The target was small ribosomal subunit protein bS6 from Lentisphaerota, a component of the bacterial ribosome. The site lay mainly across its strands and their adjoining loops, where nonpolar side chains were interspersed with charged ones.

Target sequence: MKKYEAVFILDIRRTDDEGAAFCKEFSELIASLGGTLESTTPMGRRQFTYEIDKRKAGIYFDFVFELETAKVKDIKEKYKLDERILRNLIVIYDRPAATENAPVALNME

The binder was an antibody Fv with these starting chains: VH: QVQLVQSGAEVKKPGASVKVSCKASGYKIENYAMNWMRQAPGQGLEWMGWISQFAAMMTYADKFQGRVTFTLDTSISTAYMELSRLRSDDTAVYYCARKLGAALSGPLEYWGQGTLVTVSS VL: DVVMTQSPLSLPVTLGQPASISCRSSQSVLNSNGDNRLHWYLQKPGQSPQLLIYLASNRYSGVPDRFSGSGSGTDFTLKISRVEAEDVGVYYCMQDLHKPTTFGQGTKLEIK

The two are predicted to dock like this:
Amino acid sequence: MKKYEAVFILDIRRTDDEGAAFCKEFSELIASLGGTLESTTPMGRRQFTYEIDKRKAGIYFDFVFELETAKVKDIKEKYKLDERILRNLIVIYDRPAATENAPVALNME
Amino acid sequence: QVQLVQSGAEVKKPGASVKVSCKASGYKIENYAMNWMRQAPGQGLEWMGWISQFAAMMTYADKFQGRVTFTLDTSISTAYMELSRLRSDDTAVYYCARKLGAALSGPLEYWGQGTLVTVSS
Amino acid sequence: DVVMTQSPLSLPVTLGQPASISCRSSQSVLNSNGDNRLHWYLQKPGQSPQLLIYLASNRYSGVPDRFSGSGSGTDFTLKISRVEAEDVGVYYCMQDLHKPTTFGQGTKLEIK
Repeated sequence: MKKYEAVFILDIRRTDDEGAAFCKEFSELIASLGGTLESTTPMGRRQFTYEIDKRKAGIYFDFVFELETAKVKDIKEKYKLDERILRNLIVIYDRPAATENAPVALNME
Repeated sequence: QVQLVQSGAEVKKPGASVKVSCKASGYKIENYAMNWMRQAPGQGLEWMGWISQFAAMMTYADKFQGRVTFTLDTSISTAYMELSRLRSDDTAVYYCARKLGAALSGPLEYWGQGTLVTVSS
Repeated sequence: DVVMTQSPLSLPVTLGQPASISCRSSQSVLNSNGDNRLHWYLQKPGQSPQLLIYLASNRYSGVPDRFSGSGSGTDFTLKISRVEAEDVGVYYCMQDLHKPTTFGQGTKLEIK
């Protein structure tokens, strides 16, 4: 189990509910993969500095979740050909990891 | 491990430009917004803006609009901040910082060591 | 711009005693997701700022549990339960809900 962050930029021309359906689908996908969705942050409609695929704006979502590393590819595969998505990115949510699944005492230094 | 290493101190005359570099290691700079701040001597922190290649966006604080340019060179993992038409009140330590996580806004997790730019006649 | 007002601006404290720093924003920093977009940093003498607390109350990794953050909306507090010599420096609050991102003026913590 590791913590991940996914950022999605949705196509405004293919998204008529401000991404509500997409967010529900993502939440269900994480649950179906045995993960835990910790947060969903709609970042709203935002103007690009330069066009992506002839679009001047997109709808941004940020998700933070826990998932087994082997399952991250299933997220990527799920959305690989999804025409609602202009760009997506999944990264490890940078923080010091516990050495095991149990809490570890953290000290300064 | 994430590290941000900035270019060395610079002394400039009023009217000149300065370009500060911020070399990143331990992550891909194209995936995260790079923020820029400054701190005048004895003063607090001031946000200048950010750039994100992934988001296809850059944002400048209004007071720097027209004088500041952010760029990335992903081939050498380096972010740049260029400030033009320098004045004496641009004397400050300039910082790059990457935020916690990949979102467009967020807390600033990793900071460069700072670059002193001195503008004097 | 959202003005972040810190109090006090200078905070002399005896070692081992508690300290409290207030940060007030001129507009709410609570977003639609229920997150308070308020963060705390420490800048030790001669160093870059370092993240202490994010989203009002979450300690960043490696930050001692003597540091805690609280508050919501416009009023926030950073507390240090027992001040140690390494806690000397300038503390800043920052909001990132409203453009431009803005910092408080700083609170200089010193040992008496």

Both the structures and the verdicts on whether an edit strengthened, weakened or maintained binding came from computation, not measurement. Numbering is sequential along each chain. Binder residues are marked heavy or light, and unmarked residues belong to the target.

Trial 1 combined heavy A56I and E109L. The alanine lay against F48, Y50 and I52 and shared a backbone hydrogen bond with T49, while the glutamate sat near the like charge of D94. The result was a predicted gain, and both edits were carried forward. In a shifted pose, the isoleucine kept the alanine's contacts and reached R87, while the leucine made no steady contact. Fuller packing, relief of repulsion or both may have helped.

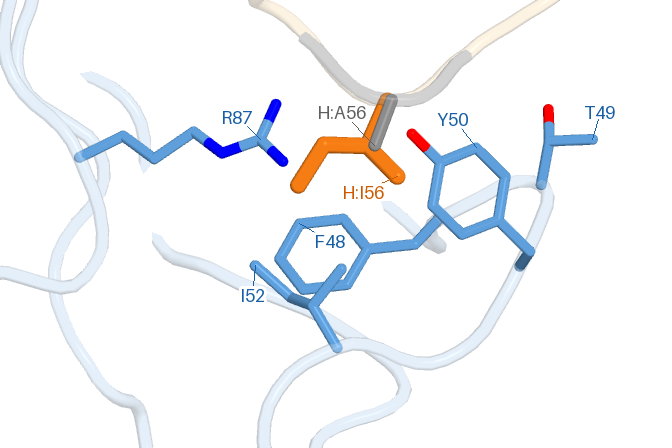
Heavy A56I beside F48, T49, Y50, I52 and R87, with the old side chain (gray) overlaid on the new pose, the new one orange and the target blue. Dashes in these pictures mark polar contacts in a single prediction; a bond that most other predictions lack is treated as absent in the text.

Trial 2 made heavy L104D, replacing a CDR-H3 leucine that rested on M43. The variant was superior by the score and became the running best. The aspartate only grazed M43 and R46, but the pose moved and heavy A103 settled against M43. The benefit may have come from that repositioning, since the aspartate's own contacts did not explain it.

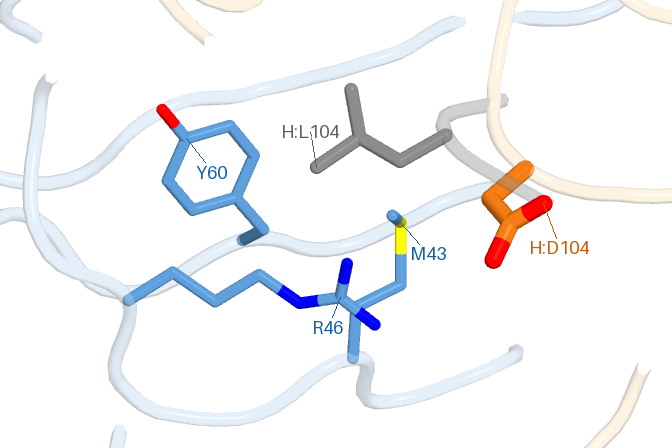
Heavy L104D with M43, R46 and Y60.

Trial 3 introduced heavy F54R and I56E in CDR-H2. The phenylalanine nestled among V7, I9, R87, N88 and L89, and the isoleucine among F48, Y50, I52 and R87. A large predicted loss followed. The complex could not be modelled reliably, but charged groups plausibly suited these largely nonpolar surfaces poorly.

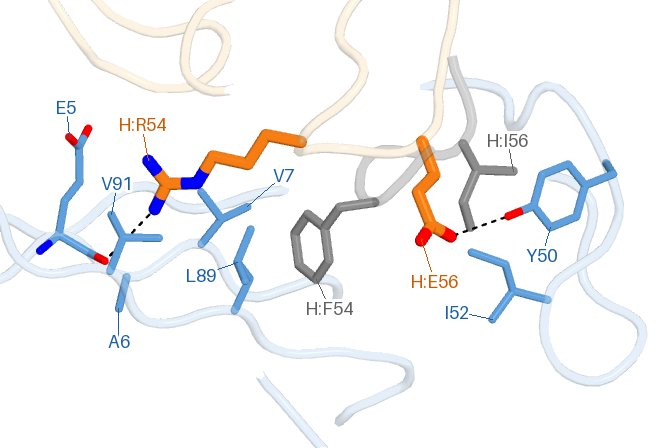
Heavy F54R and I56E with target residues including V7, Y50, I52 and L89.

Trial 4 changed that same isoleucine alone, as heavy I56R. This was expected to be a weaker binder than the running best. The arginine still lay against F48, Y50 and I52 but brought its positive charge near R87, which lost its hydrogen bond to the heavy Q53 backbone. Repulsion probably outweighed a new bond from heavy S105 to E5.

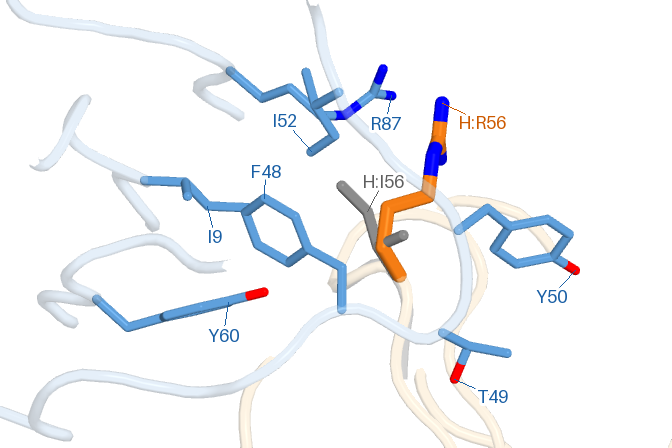
Heavy I56R with target residues including F48, Y50, I52 and R87.

Trial 5 paired heavy D104L with light D35K. The first aspartate brushed M43 and R46, and the second had no steady partner. The pair was inferior by the score. Although the leucine packed against M43, R46 and Y60, heavy M57 lost Y60, heavy A103 lost M43, and heavy I56 lost a bond to T49. The lysine made no lasting contact. The neighbors' losses may have outweighed the leucine's packing.

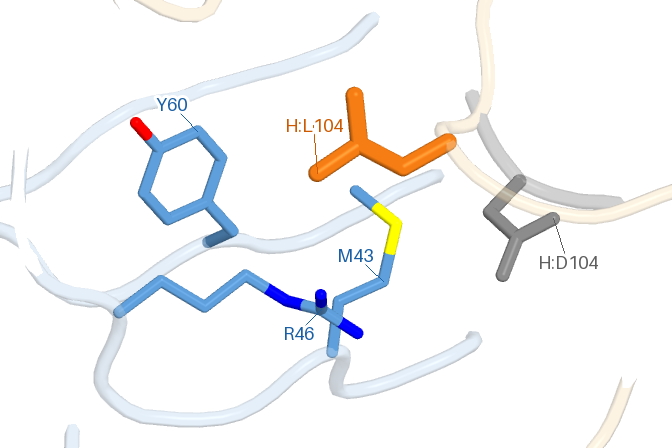
Heavy D104L with M43, R46 and Y60.

Trial 6 made heavy G101P and Y110F in CDR-H3, where the glycine lightly touched E5 and Y93, and the tyrosine D94. The predicted loss was large. The proline grazed E5, the phenylalanine grazed D94, and heavy R98 gained a salt bridge to D94, none of which explained the result. Proline may have restricted the loop's shape, but its effect was not isolated.

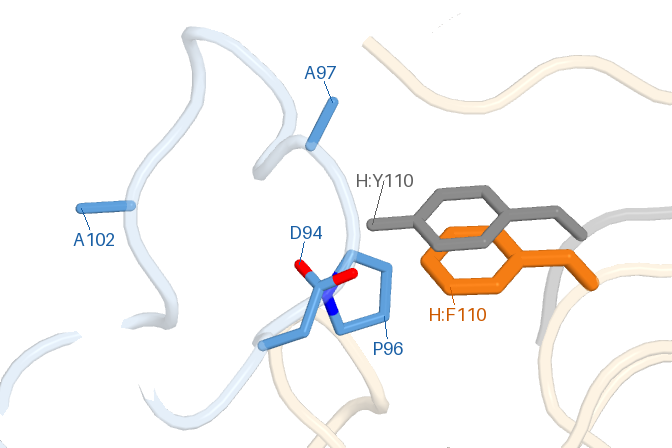
Heavy Y110F with target residues D94, P96, A97 and A102.

Trial 7 enlarged two neighbors through heavy F54W and A55V. The phenylalanine occupied the patch around V7, I9 and L89, and the alanine's backbone bonded to Y60. A much weaker binder was predicted. The tryptophan lost V7 and I9, although the valine picked up V7, and backbone bonds from heavy Q53, I56 and M58 disappeared. The added bulk probably displaced CDR-H2.

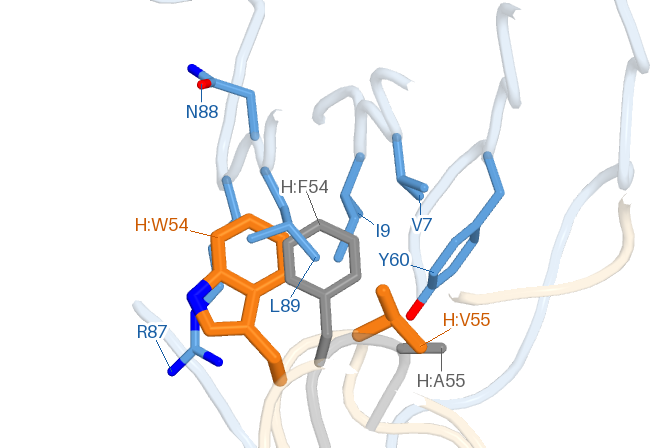
Heavy F54W and A55V with V7, I9, Y60, R87, N88 and L89.

Trial 8, light Y60F, removed the hydroxyl from a CDR-L2 tyrosine that lay against P96 and A97 and bonded to the A97 backbone. Predicted binding was essentially unchanged, and the edit was not kept. The phenylalanine held no steady contact, suggesting that those interactions contributed little.

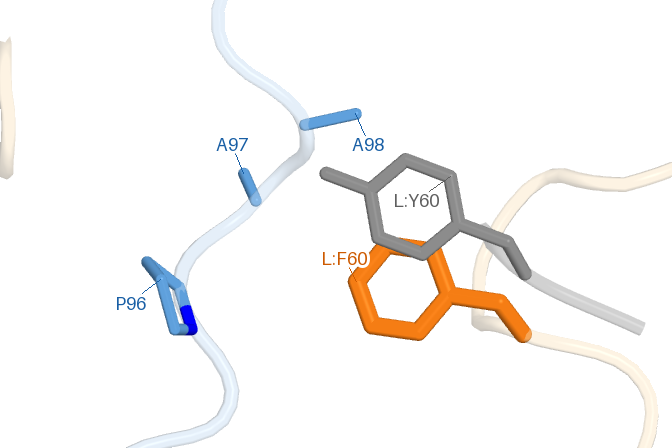
Light Y60F with P96, A97 and A98.

Trial 9 made heavy Y32V in CDR-H1, where the tyrosine leaned on V91. By the score, the variant was far inferior. The valine had no stable partner, and the pose shifted, with heavy S105 bonding to D62. Beyond touching V91, the ring may have supported the surrounding binder loops.

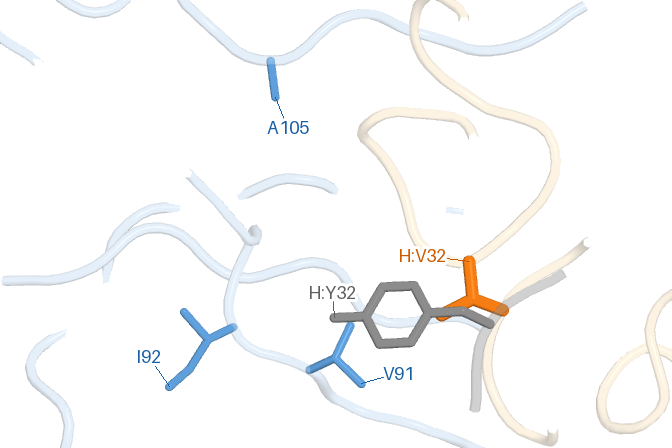
Heavy Y32V with V91, I92 and A105.

Trial 10 repeated heavy Y32V and added light N33Y, replacing an asparagine that hydrogen-bonded to T41 and the T40 backbone. Against the running best, this was a large predicted loss. No dependable pose emerged, and because the valine had been costly alone, the light edit's share remained unclear.

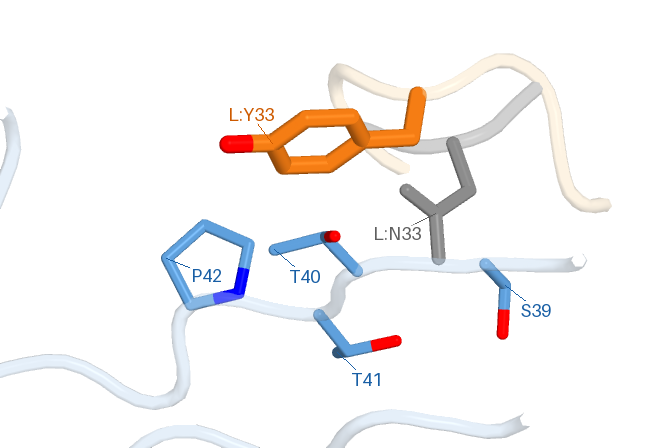
Light N33Y, overlaid on the earlier pose, with S39, T40, T41 and P42.

Trial 11 combined heavy A55F, heavy I56D and light Y60A. The old alanine bonded to target Y60, the isoleucine met F48, Y50, I52 and R87, and the light tyrosine met P96 and A97. The variant was expected to bind much more weakly. The phenylalanine reached V7, M43 and Y60, and the new alanine still touched P96 and A97. The aspartate bonded to the backbone of T49 and Y50 but gave up I52 and R87, while heavy M58 lost its bond to T49. Crowding or burial of a charge could have been responsible.

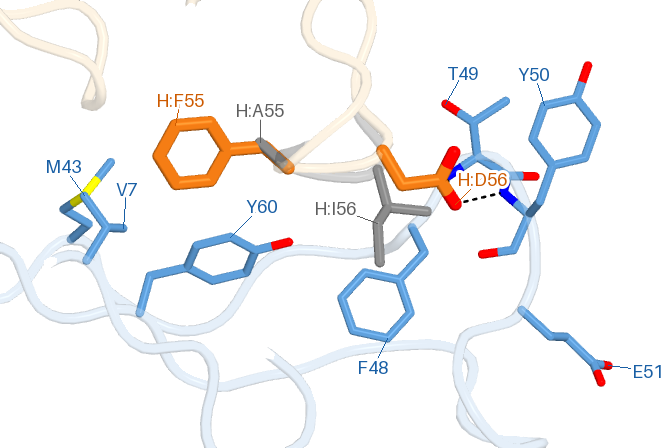
Heavy A55F and I56D with target residues including V7, M43, F48, T49, Y50 and Y60.

Trial 12 brought together heavy D104L, heavy S105I and light R37Y. The aspartate skimmed M43 and R46, the serine skimmed D62, and the arginine had no steady contact. A large predicted gain made this the running best. The leucine packed against M43, R46 and Y60, the isoleucine covered T41 and M43, and the tyrosine grazed T41. In the shifted pose, light N31 and N33 engaged P42, although heavy Y32 left V91 and heavy I56 lost a bond to T49. A broader nonpolar surface around M43 probably helped, but no single edit could be credited.

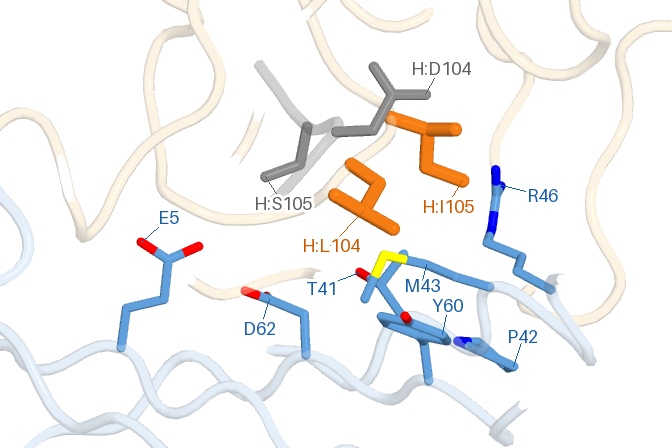
Heavy D104L and S105I with target residues including T41, M43, R46, Y60 and D62.

Trial 13 made light S61Q at a serine in glancing contact with P96, A98 and P103. The variant scored about level with the running best and was set aside. The glutamine rested on A98, apparently too peripheral a contact to matter.

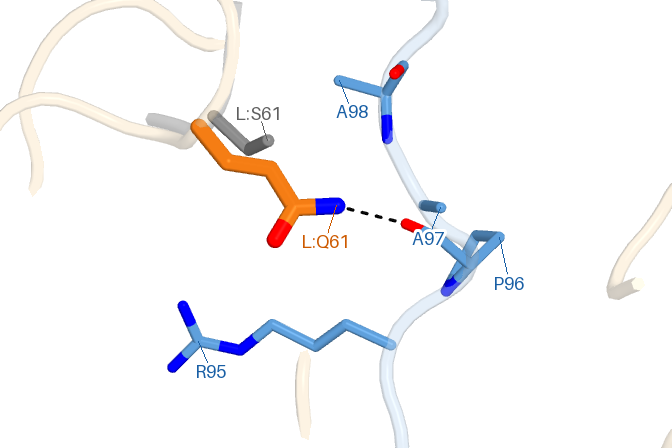
Light S61Q with R95, P96, A97 and A98.

Trial 14 paired heavy L104I with light Y60D. The leucine touched M43, R46 and target Y60, and the light tyrosine touched P96. Neither a clear gain nor a loss was predicted, so the running best stood. The isoleucine kept the leucine's partners, the aspartate formed a salt bridge with R95, and heavy L109 also met R95. The isomers seemed interchangeable here, and the salt bridge may have merely repaid the cost of shedding water.

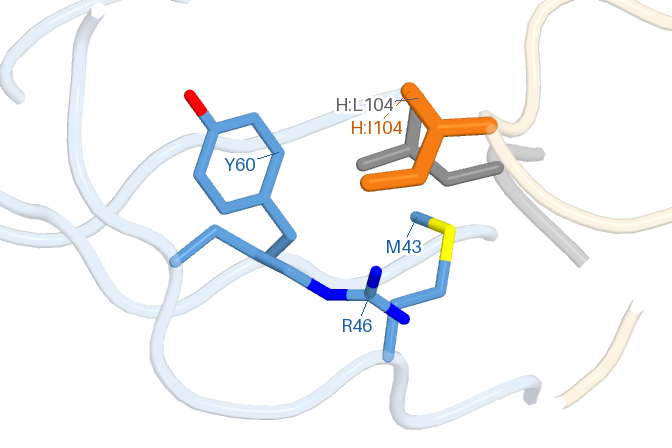
Heavy L104I with M43, R46 and Y60.

Trial 15 made heavy F54L, heavy I105R and light Y37L. The phenylalanine filled the patch around V7, I9 and L89, the isoleucine covered T41 and M43, and the tyrosine brushed T41. The combination was far inferior by the score. It gave no trustworthy pose, so the smaller side chains and the charge introduced near M43 remained only possible causes.

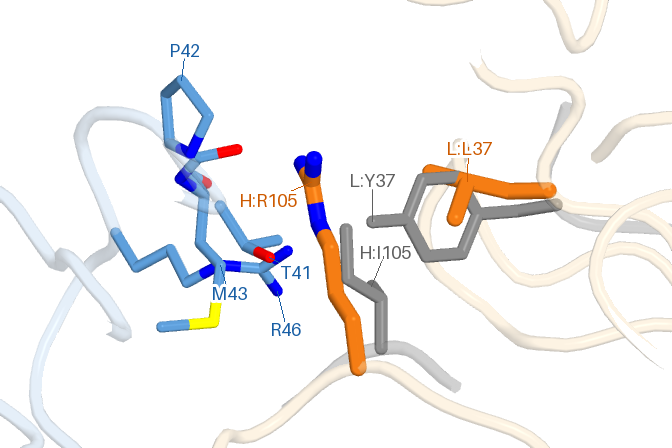
Heavy I105R and light Y37L, overlaid on the earlier pose, with T41, P42, M43 and R46.

Trial 16 combined heavy A103G, heavy L104D and light N31D. The alanine lay against M43 and D62, the leucine met M43, R46 and Y60, and the asparagine bonded to the P42 backbone. This was expected to be a much weaker binder. The heavy aspartate kept M43 and formed a salt bridge with R46, but the glycine retained only its backbone bond to E5. Both light D31 and light N33 lacked contact with P42, and heavy I105 left M43. The salt bridge apparently could not offset these losses.

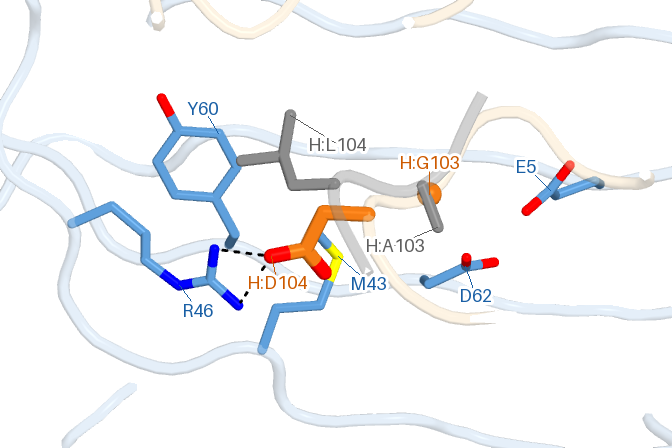
Heavy A103G and L104D with E5, M43, R46, Y60 and D62.

The best design overall came from trial 12. It differed from the start by heavy A56I, S105I and E109L and light R37Y, had a confidently modelled interface, and was predicted to bind far more strongly.

Final sequences: VH: QVQLVQSGAEVKKPGASVKVSCKASGYKIENYAMNWMRQAPGQGLEWMGWISQFAIMMTYADKFQGRVTFTLDTSISTAYMELSRLRSDDTAVYYCARKLGAALIGPLLYWGQGTLVTVSS VL: DVVMTQSPLSLPVTLGQPASISCRSSQSVLNSNGDNYLHWYLQKPGQSPQLLIYLASNRYSGVPDRFSGSGSGTDFTLKISRVEAEDVGVYYCMQDLHKPTTFGQGTKLEIK

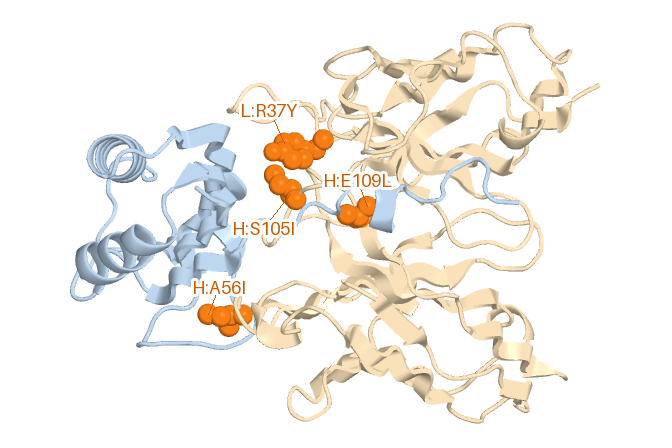
The whole final complex, with the target pale blue, the binder pale orange and side chains that differ from the start as orange spheres.

The predictions favored an interface carried by CDR-H2 and CDR-H3. In the first, they preferred phenylalanine at heavy 54 against V7, I9 and L89, a small residue at heavy 55, and isoleucine at heavy 56 against F48, Y50 and I52, with backbone bonds to T49, Y60 and R87 intact. In the second, they favored alanine at heavy 103 and aliphatic side chains at heavy 104 and 105 around M43, alongside light Y37, although aspartate was preferred at heavy 104 before those neighbors changed. The best design also had tyrosine at heavy 32, a neutral residue at heavy 109, and asparagines at light 31 and 33 beside P42, while light 60 and 61 appeared tolerant. The changes to avoid, several seen only in combination, were charge at heavy 54, 56 or 105, extra bulk at heavy 54 and 55, proline at heavy 101, and valine at heavy 32.